Engineer: What is the target?

Analyst: A cold-shock domain (CSD) protein from a Bacteriovoracaceae bacterium, possibly just one domain of it. The site spans several strands and neighbouring loops. All the structures and binding outcomes here are computed; none is measured.

Engineer: The target sequence is: MEKIGRVLWWSDKDKNGIITDPRGNEYYFDESVLKTISKKKVISGAIVLFDENTSVIDVVCAKNVEIPLGKSKEKLEKIYQIESVQLSLF

The starting design, a helical minibinder, is: NSPKERLNDVARELKARVRDREARRAAFMMFGIAATALETGDVGKLRREKDKIARELRGVSPEEREAVRRAYERVMAIVEQ

The predicted pose of the binder on its target:
Amino acid sequence: MEKIGRVLWWSDKDKNGIITDPRGNEYYFDESVLKTISKKKVISGAIVLFDENTSVIDVVCAKNVEIPLGKSKEKLEKIYQIESVQLSLF
Amino acid sequence: NSPKERLNDVARELKARVRDREARRAAFMMFGIAATALETGDVGKLRREKDKIARELRGVSPEEREAVRRAYERVMAIVEQ
């Protein structure tokens, strides 16, 4: 199921990084699961769409990672911020 | 047991032994890299992770450093066929 996350950090050297969702869950990802058009746009703080990779062990990974463009990016950033604030109030 | 199940067993055992925040972060990265390596067949990132883990854990207790080191060897054995 498609989820909204934010790149916590990305290593250009290792071509891997971590995505966080608004609840604070962390997801491992690397270039092998990045959609081709997104590979050159990965930076810390970037909003992403991704699927949880349920075929892997208890450690949660992301797959089908995509960096949205233009208007979609702005909408998703707002959704991420709203969901993050709700969790911090409770 | 399948490779995924064996990785899961290693992860569960390591989580029970490791409390240090940096050690848990290193373990998370190791298992994420290993799980991806099982899907892709490319173990290069996992091999390079050995030295990075050792460096990141210099300030961690010897017991937890050793636990992570042993887990790494088990993980490598699982993903290398």

Take Phe28→His, Ile33→Met and Thr40→Leu, all in the binder's second helix. Phe28 rests on target Ile18, Glu26 and Val59, Ile33 meets target Tyr28, and Thr40 grazes target Ser32. Is predicted binding enhanced?

Analyst: No, diminished, and no reliable complex emerges. Polar histidine may suit the greasy patch poorly, but the three mutations can't be separated. The start remains the working design.

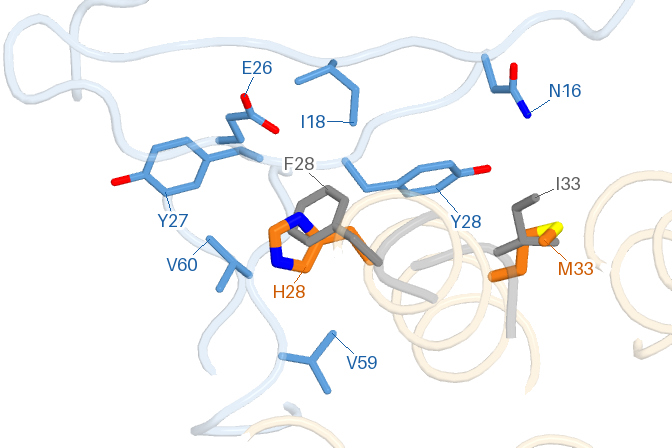
Phe28→His and Ile33→Met near target Ile18, Glu26, Tyr28 and Val59, with old side chains gray, new ones orange and target residues blue. Throughout, dashed lines are the polar contacts of just the one model drawn; the text follows the consensus of the predictions, so the two can differ.

Engineer: Are Phe28→Leu and Glu39→Arg expected to enhance or reduce affinity? Phe28 covers that same patch, and Glu39 hydrogen-bonds to target Asn53.

Analyst: Expected to enhance it greatly, so both enter the working design. Leu28 keeps the old contacts and adds target Tyr27, Tyr28 and Val60, while Arg39 hydrogen-bonds to target Ser32. Leucine may nestle better than a rigid ring, though either mutation could be responsible.

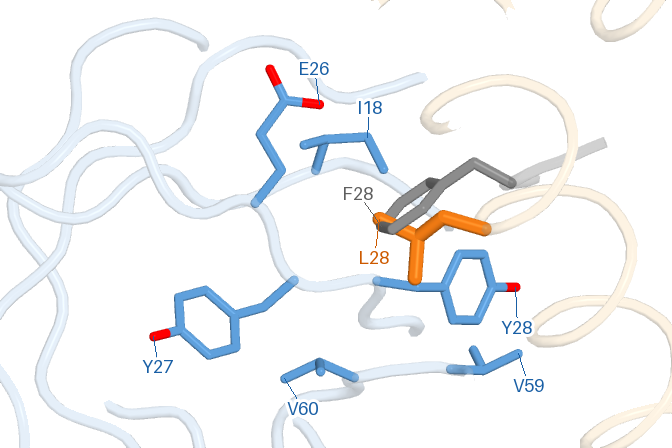
Phe28→Leu among target Ile18, Glu26, Tyr27, Tyr28, Val59 and Val60.

Engineer: Met29 lies against target Trp9, and Thr36 hydrogen-bonds to target Asp30. True or false: Met29→Tyr with Thr36→Arg would favor binding.

Analyst: False; the prediction strongly disfavors it. Tyr29 still touches Trp9 and Arg36 forms a salt bridge with Asp30, but binder Leu28 and Phe31 both lose target Val59. The hydrophobic packing may be shifted out of place.

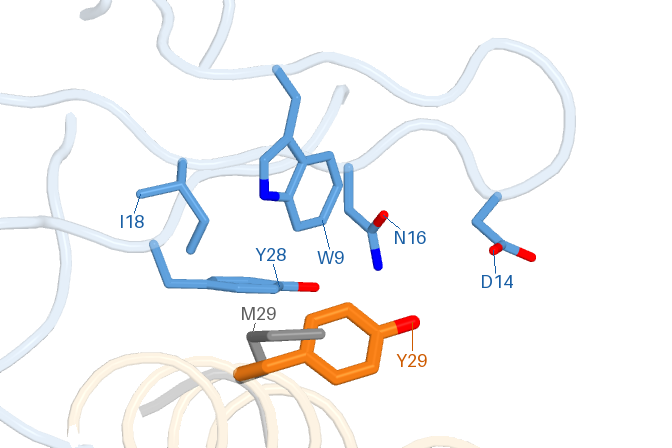
Met29→Tyr beside target Trp9, Asn16, Ile18 and Tyr28.

Engineer: Combine Met29→Tyr and Thr36→Arg with Leu28→Ile, at the leucine spanning target Ile18 to Val60. Is binding preserved, improved or reduced?

Analyst: Reduced in the prediction, though less severely. Tyr29 hydrogen-bonds to target Asn16, but Ile28 misses target Ile18, Val59 and Val60. The contacts don't clearly explain why isoleucine softens the loss.

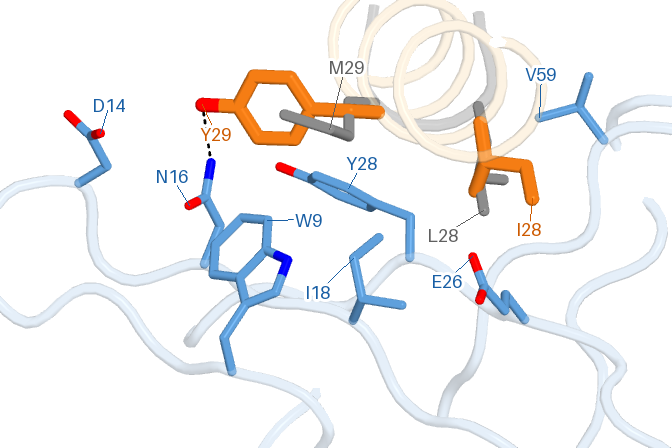
Leu28→Ile and Met29→Tyr near target Trp9, Asn16, Ile18 and Glu26.

Engineer: Do Lys4→Pro, Leu28→Lys and Phe31→Met enhance binding? Lys4, in the first helix, touches target Ser55, while Leu28 and Phe31 share target Val59.

Analyst: No, predicted binding is sharply diminished, with no dependable placement. Proline could distort the helix, and lysine would bring charge into a largely nonpolar patch.

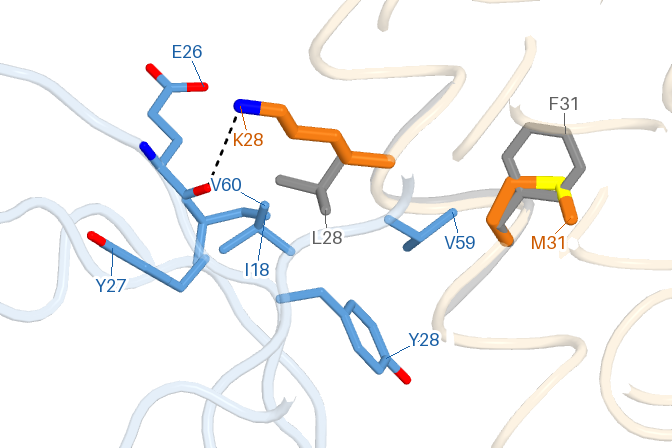
Leu28→Lys and Phe31→Met by target Ile18, Glu26, Val59 and Val60.

Engineer: Ala11 only brushes target Val56 and Val59, and Arg39 bonds to target Ser32. Should Ala11→Arg with Arg39→Glu raise or lower affinity?

Analyst: Expected to do neither, so the working design stays. Arg11 reaches target Ile57, and Glu39 hydrogen-bonds to target Asn53 and Ser55. Binder Leu28 loses some packing, so gains and losses may cancel.

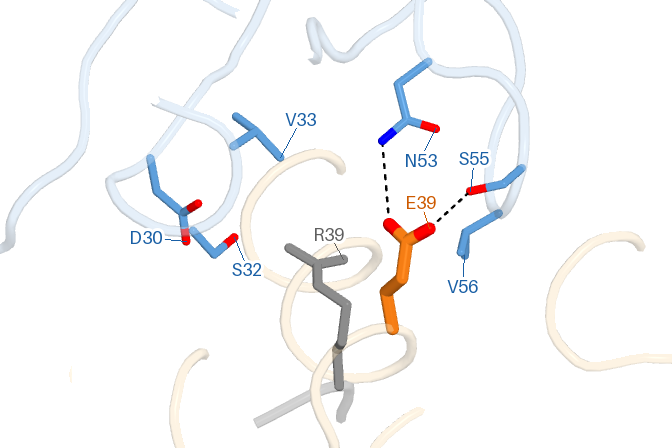
Arg39→Glu near target Ser32, Asn53, Ser55 and Val56.

Engineer: True or false: Met29→Glu with Lys45→Ala would favor binding. Met29 touches target Trp9, and Lys45, in the third helix, hydrogen-bonds to the backbone of target Asp14.

Analyst: False; it is predicted to be far worse, without a credible complex. Glutamate is probably a poor partner for tryptophan's face, and alanine's side chain cannot hydrogen-bond.

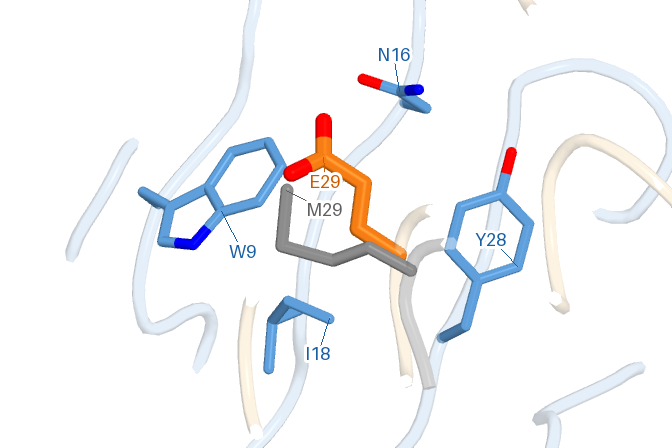
Met29→Glu beside target Trp9, Asn16, Ile18 and Tyr28.

Engineer: How does binding fare after Lys15→Tyr, Phe31→Val and Gly32→Ile? Lys15 pairs with target Asp58, Phe31 meets target Val59, and Gly32 skims target Tyr28 and Cys61.

Analyst: The modelled binding is greatly reduced, and the binder's position is uncertain. Tyrosine forfeits the charge pair, and isoleucine may not fit where glycine does.

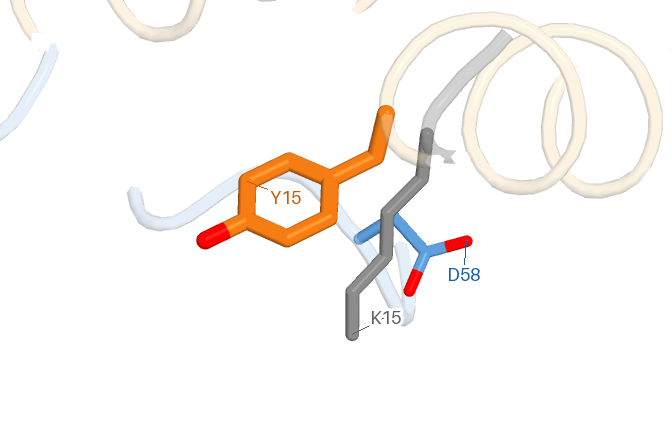
Lys15→Tyr near target Asp58, with the variant laid onto the earlier design's pose.

Engineer: Asn8 touches target Val56, and Arg25 forms a salt bridge with target Glu26. Is binding enhanced by Asn8→Tyr and Arg25→Lys?

Analyst: No, heavily diminished in the prediction, with no trustworthy arrangement. Tyrosine may crowd the loop, or lysine may lack arginine's reach.

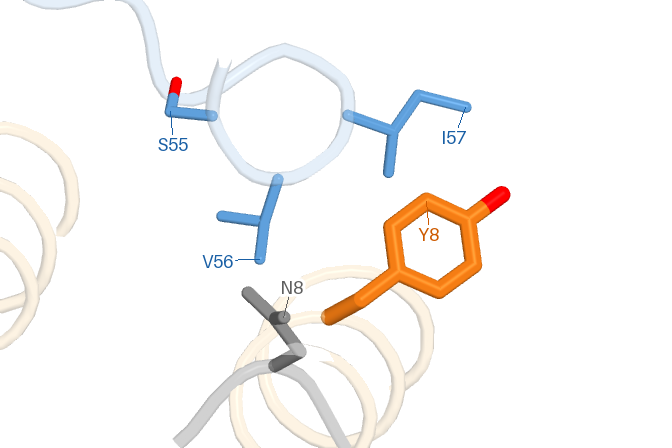
Asn8→Tyr beside target Ser55, Val56 and Ile57.

Engineer: Are Ala11→Arg, Phe31→Leu and Thr36→Arg affinity-enhancing or affinity-reducing? Ala11 hardly reaches the target's loop, Phe31 leans on target Val59, and Thr36 bonds to target Asp30.

Analyst: Expected to be strongly enhancing; all three join the working design. Arg11 hydrogen-bonds to the backbone of target Asp58 and lies along target Val59 and Val60. Leu31 meets target Ile57 and Val60, and Arg36 pairs with Asp30. Binder Lys4 and Asn8 now engage Asp58 too. Both arginines appeared earlier without a gain, so the smaller Leu31 may help the loop settle, but nothing isolates it.

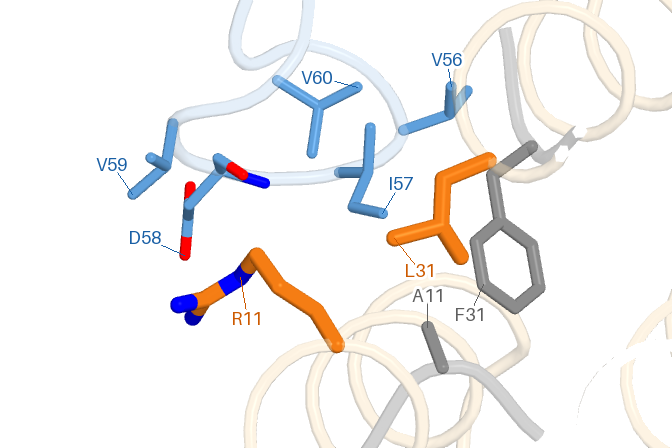
Ala11→Arg and Phe31→Leu along target Ile57, Asp58, Val59 and Val60.

Engineer: Lys15 now has no steady partner, while Met29 touches target Trp9, Ile18 and Tyr28. True or false: Lys15→Arg with Met29→Tyr would favor binding.

Analyst: False; predicted binding falls steeply, and no convincing complex forms. Tyrosine is the likelier cause, since its ring may fit less well than flexible methionine.

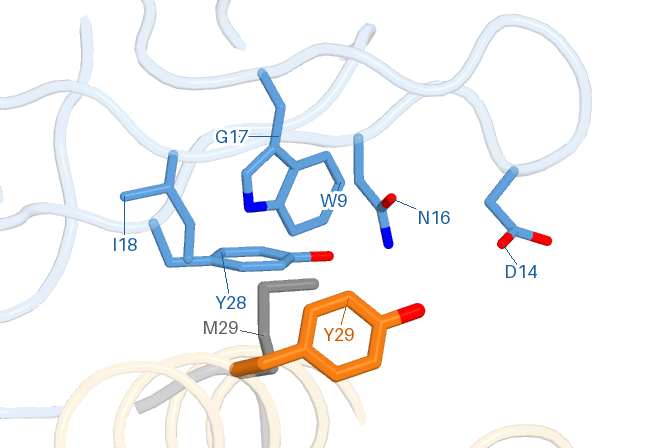
Met29→Tyr near target Trp9, Asn16, Ile18 and Tyr28.

Engineer: Is binding preserved, improved or reduced following Leu7→Phe, Arg25→Glu and Lys45→Phe? Leu7 contacts target Ile57, Arg25 pairs with target Glu26, and Lys45 holds the backbone of target Asp14.

Analyst: Much reduced, the prediction says, with no settled pose. Glu25 would face a like charge, and Phe45 would give up a hydrogen bond.

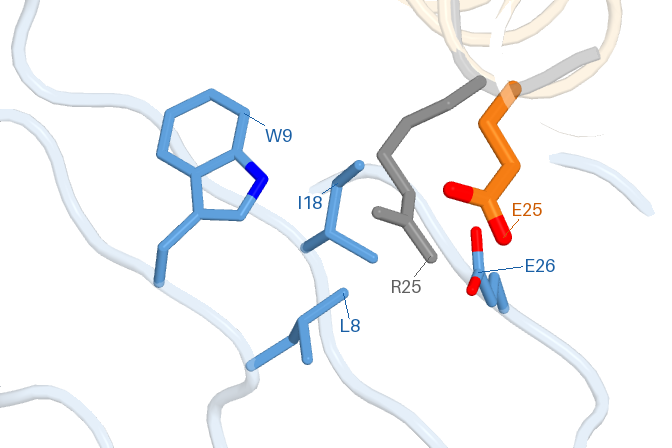
Arg25→Glu near target Leu8, Trp9, Ile18 and Glu26, with the variant laid onto the earlier design's pose.

Engineer: Leu28 now contacts target Ile18, Glu26 and Val60, and Arg39 rests on target Val56. Do Leu28→Ile and Arg39→Glu enhance binding?

Analyst: No, predicted binding is essentially unaltered, and neither is kept. Ile28 retains only Glu26, while Glu39 keeps Val56 and hydrogen-bonds to target Ser55. New packing of binder Ala35 on the loop may compensate.

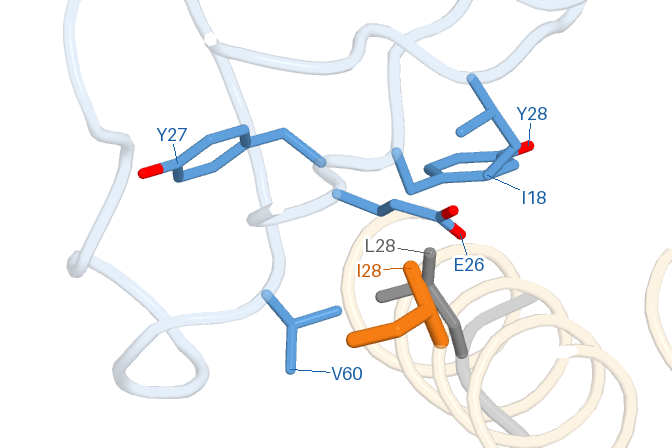
Leu28→Ile beside target Ile18, Glu26 and Val60.

Engineer: Which way should Lys4→Glu and Leu7→Gln move affinity? Lys4 bonds to the backbone of target Thr54 and pairs with target Asp58; Leu7 sits on target Ile57.

Analyst: They are expected to reduce it greatly, leaving the complex ill defined. Glutamate probably repels Asp58, and glutamine offers isoleucine less nonpolar surface.

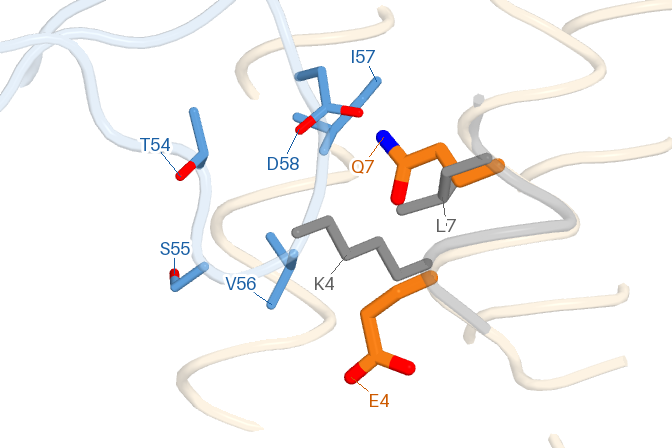
Lys4→Glu and Leu7→Gln along target Thr54 to Asp58, with the variant laid onto the earlier design's pose.

Engineer: Lys4 holds those loop contacts, and Leu31 touches target Ile57 and Val60. True or false: Lys4→Thr with Leu31→Phe would favor binding.

Analyst: False; computed binding is far weaker. Thr4 touches only Ile57, and Phe31 returns to target Val59. Binder Asn8 loses a hydrogen bond to target Asp58, suggesting a looser grip on the loop even though binder Arg12 gains a salt bridge there.

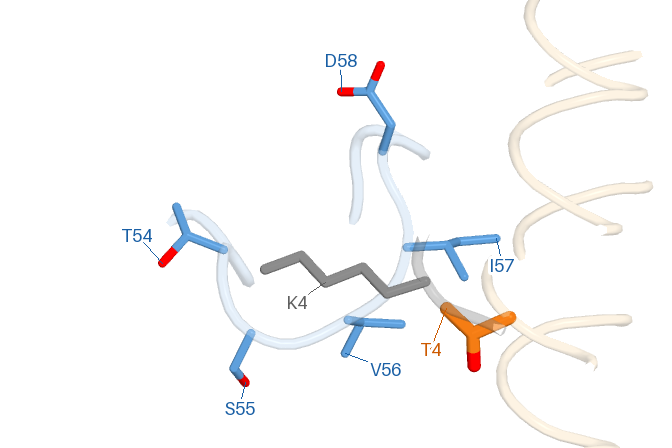
Lys4→Thr beside target Thr54, Ile57 and Asp58.

Engineer: Asn8 hydrogen-bonds to both backbone and side chain of target Asp58, and Ile33 meets target Tyr28. What becomes of binding after Asn8→Gln and Ile33→Val?

Analyst: It is predicted to be sharply reduced. Val33 keeps its contact, but Gln8 switches to the backbone of target Val56, and binder Lys4 and Arg11 lose their bonds to Asp58. One extra methylene seems enough to upset that network.

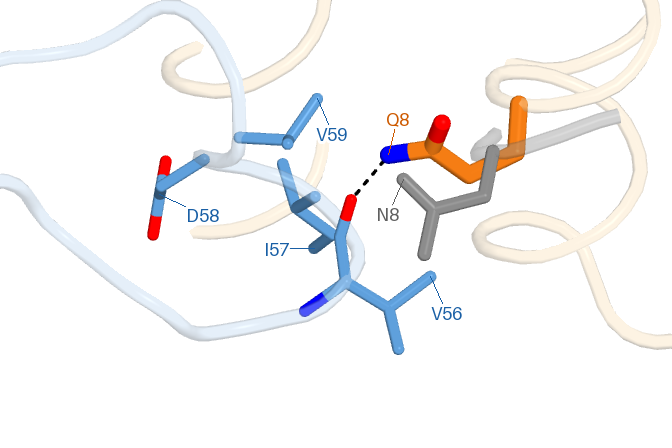
Asn8→Gln near target Val56, Ile57, Asp58 and Val59.

Engineer: Is binding enhanced by Arg25→Glu with Ile33→Val? Besides pairing with target Glu26, Arg25 lies across target Leu8 and Ile18; Ile33 touches target Tyr28.

Analyst: No, greatly diminished in the prediction, with no reliable placement. Repulsion from Glu26 is plausible, though valine's smaller surface may contribute.

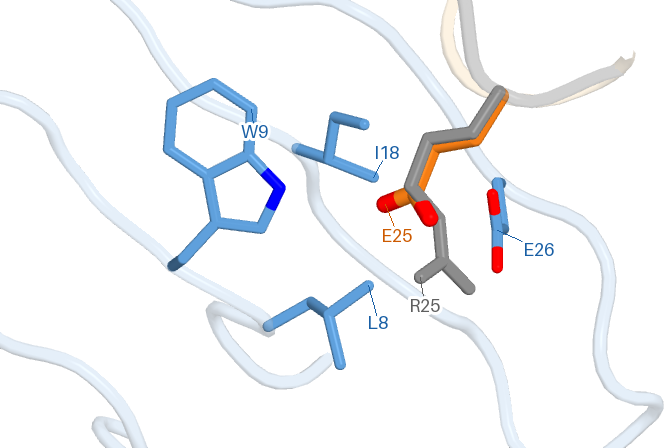
Arg25→Glu facing target Leu8, Ile18 and Glu26, with the variant laid onto the earlier design's pose.

Engineer: Arg25 and Arg36 form salt bridges with target Glu26 and Asp30. Are Arg25→Gln and Arg36→Met enhancing or reducing?

Analyst: Expected to reduce affinity. Gln25 hydrogen-bonds to target Trp9, and Met36 settles against target Tyr28, Asp30 and Cys61. These neutral contacts apparently don't repay the lost charge pairs.

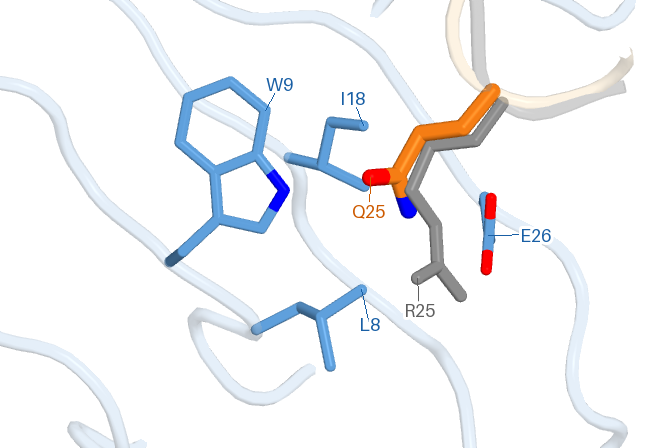
Arg25→Gln near target Trp9, Ile18 and Glu26.

Engineer: True or false: Met29→Phe, Ile33→Trp and Arg39→Ile would favor binding. Met29 touches target Trp9, Ile18 and Tyr28, Ile33 shares Tyr28, and Arg39 touches target Val56.

Analyst: False; predicted binding is far poorer, and no clear pose appears. Two large rings may overcrowd the strand surface.

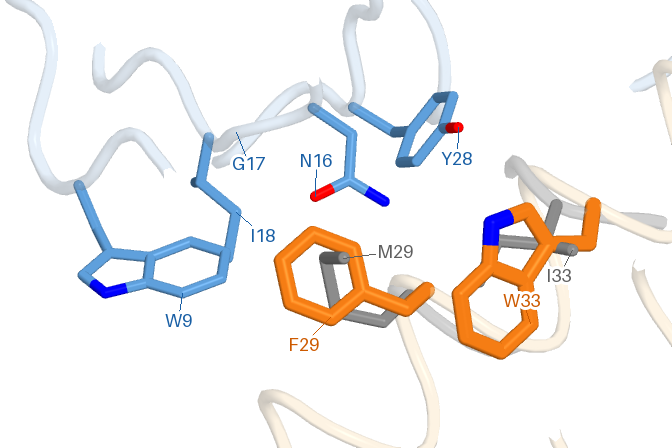
Met29→Phe and Ile33→Trp against target Trp9, Ile18 and Tyr28.

Engineer: Which design is best overall?

Analyst: The one carrying Ala11→Arg, Phe28→Leu, Phe31→Leu, Thr36→Arg and Glu39→Arg. It is predicted to bind far better than the start, with a confidently modelled interface.

Its sequence is: NSPKERLNDVRRELKARVRDREARRAALMMLGIAARALRTGDVGKLRREKDKIARELRGVSPEEREAVRRAYERVMAIVEQ

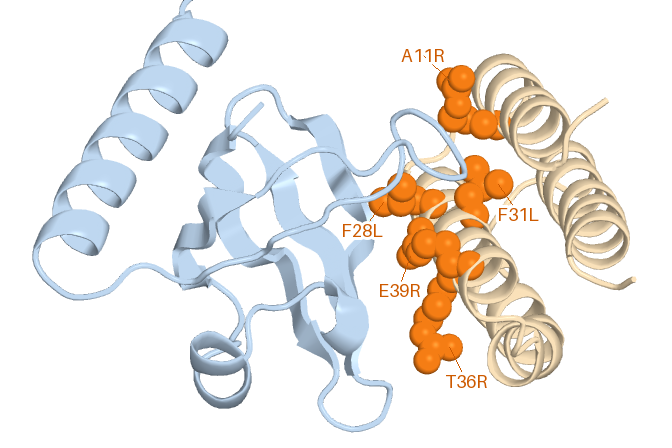
The whole final complex, with the target pale blue, the binder pale orange and side chains that differ from the start as orange spheres.

Engineer: What does this target want from a binder?

Analyst: The predictions favor an aliphatic centre with positive charges around it. Binder Leu28, Met29 and Ile33 cover the strand surface around target Trp9, Ile18 and Tyr28, while Leu7, Leu31 and Leu38 meet the loop's Val56, Ile57 and Val60. Binder Lys4, a short Asn8 and Arg11 converge on target Asp58. Arg25 and Arg36 pair with target Glu26 and Asp30, and Lys45 holds the backbone of target Asp14. Binder position 39 appears to accept either charge.

The predictions disfavor acids at binder positions 4, 25 and 29, aromatic rings at 29, anything longer than asparagine at 8, and polar residues at 7 or 28. Since the mutations come in groups, each preference is an inference.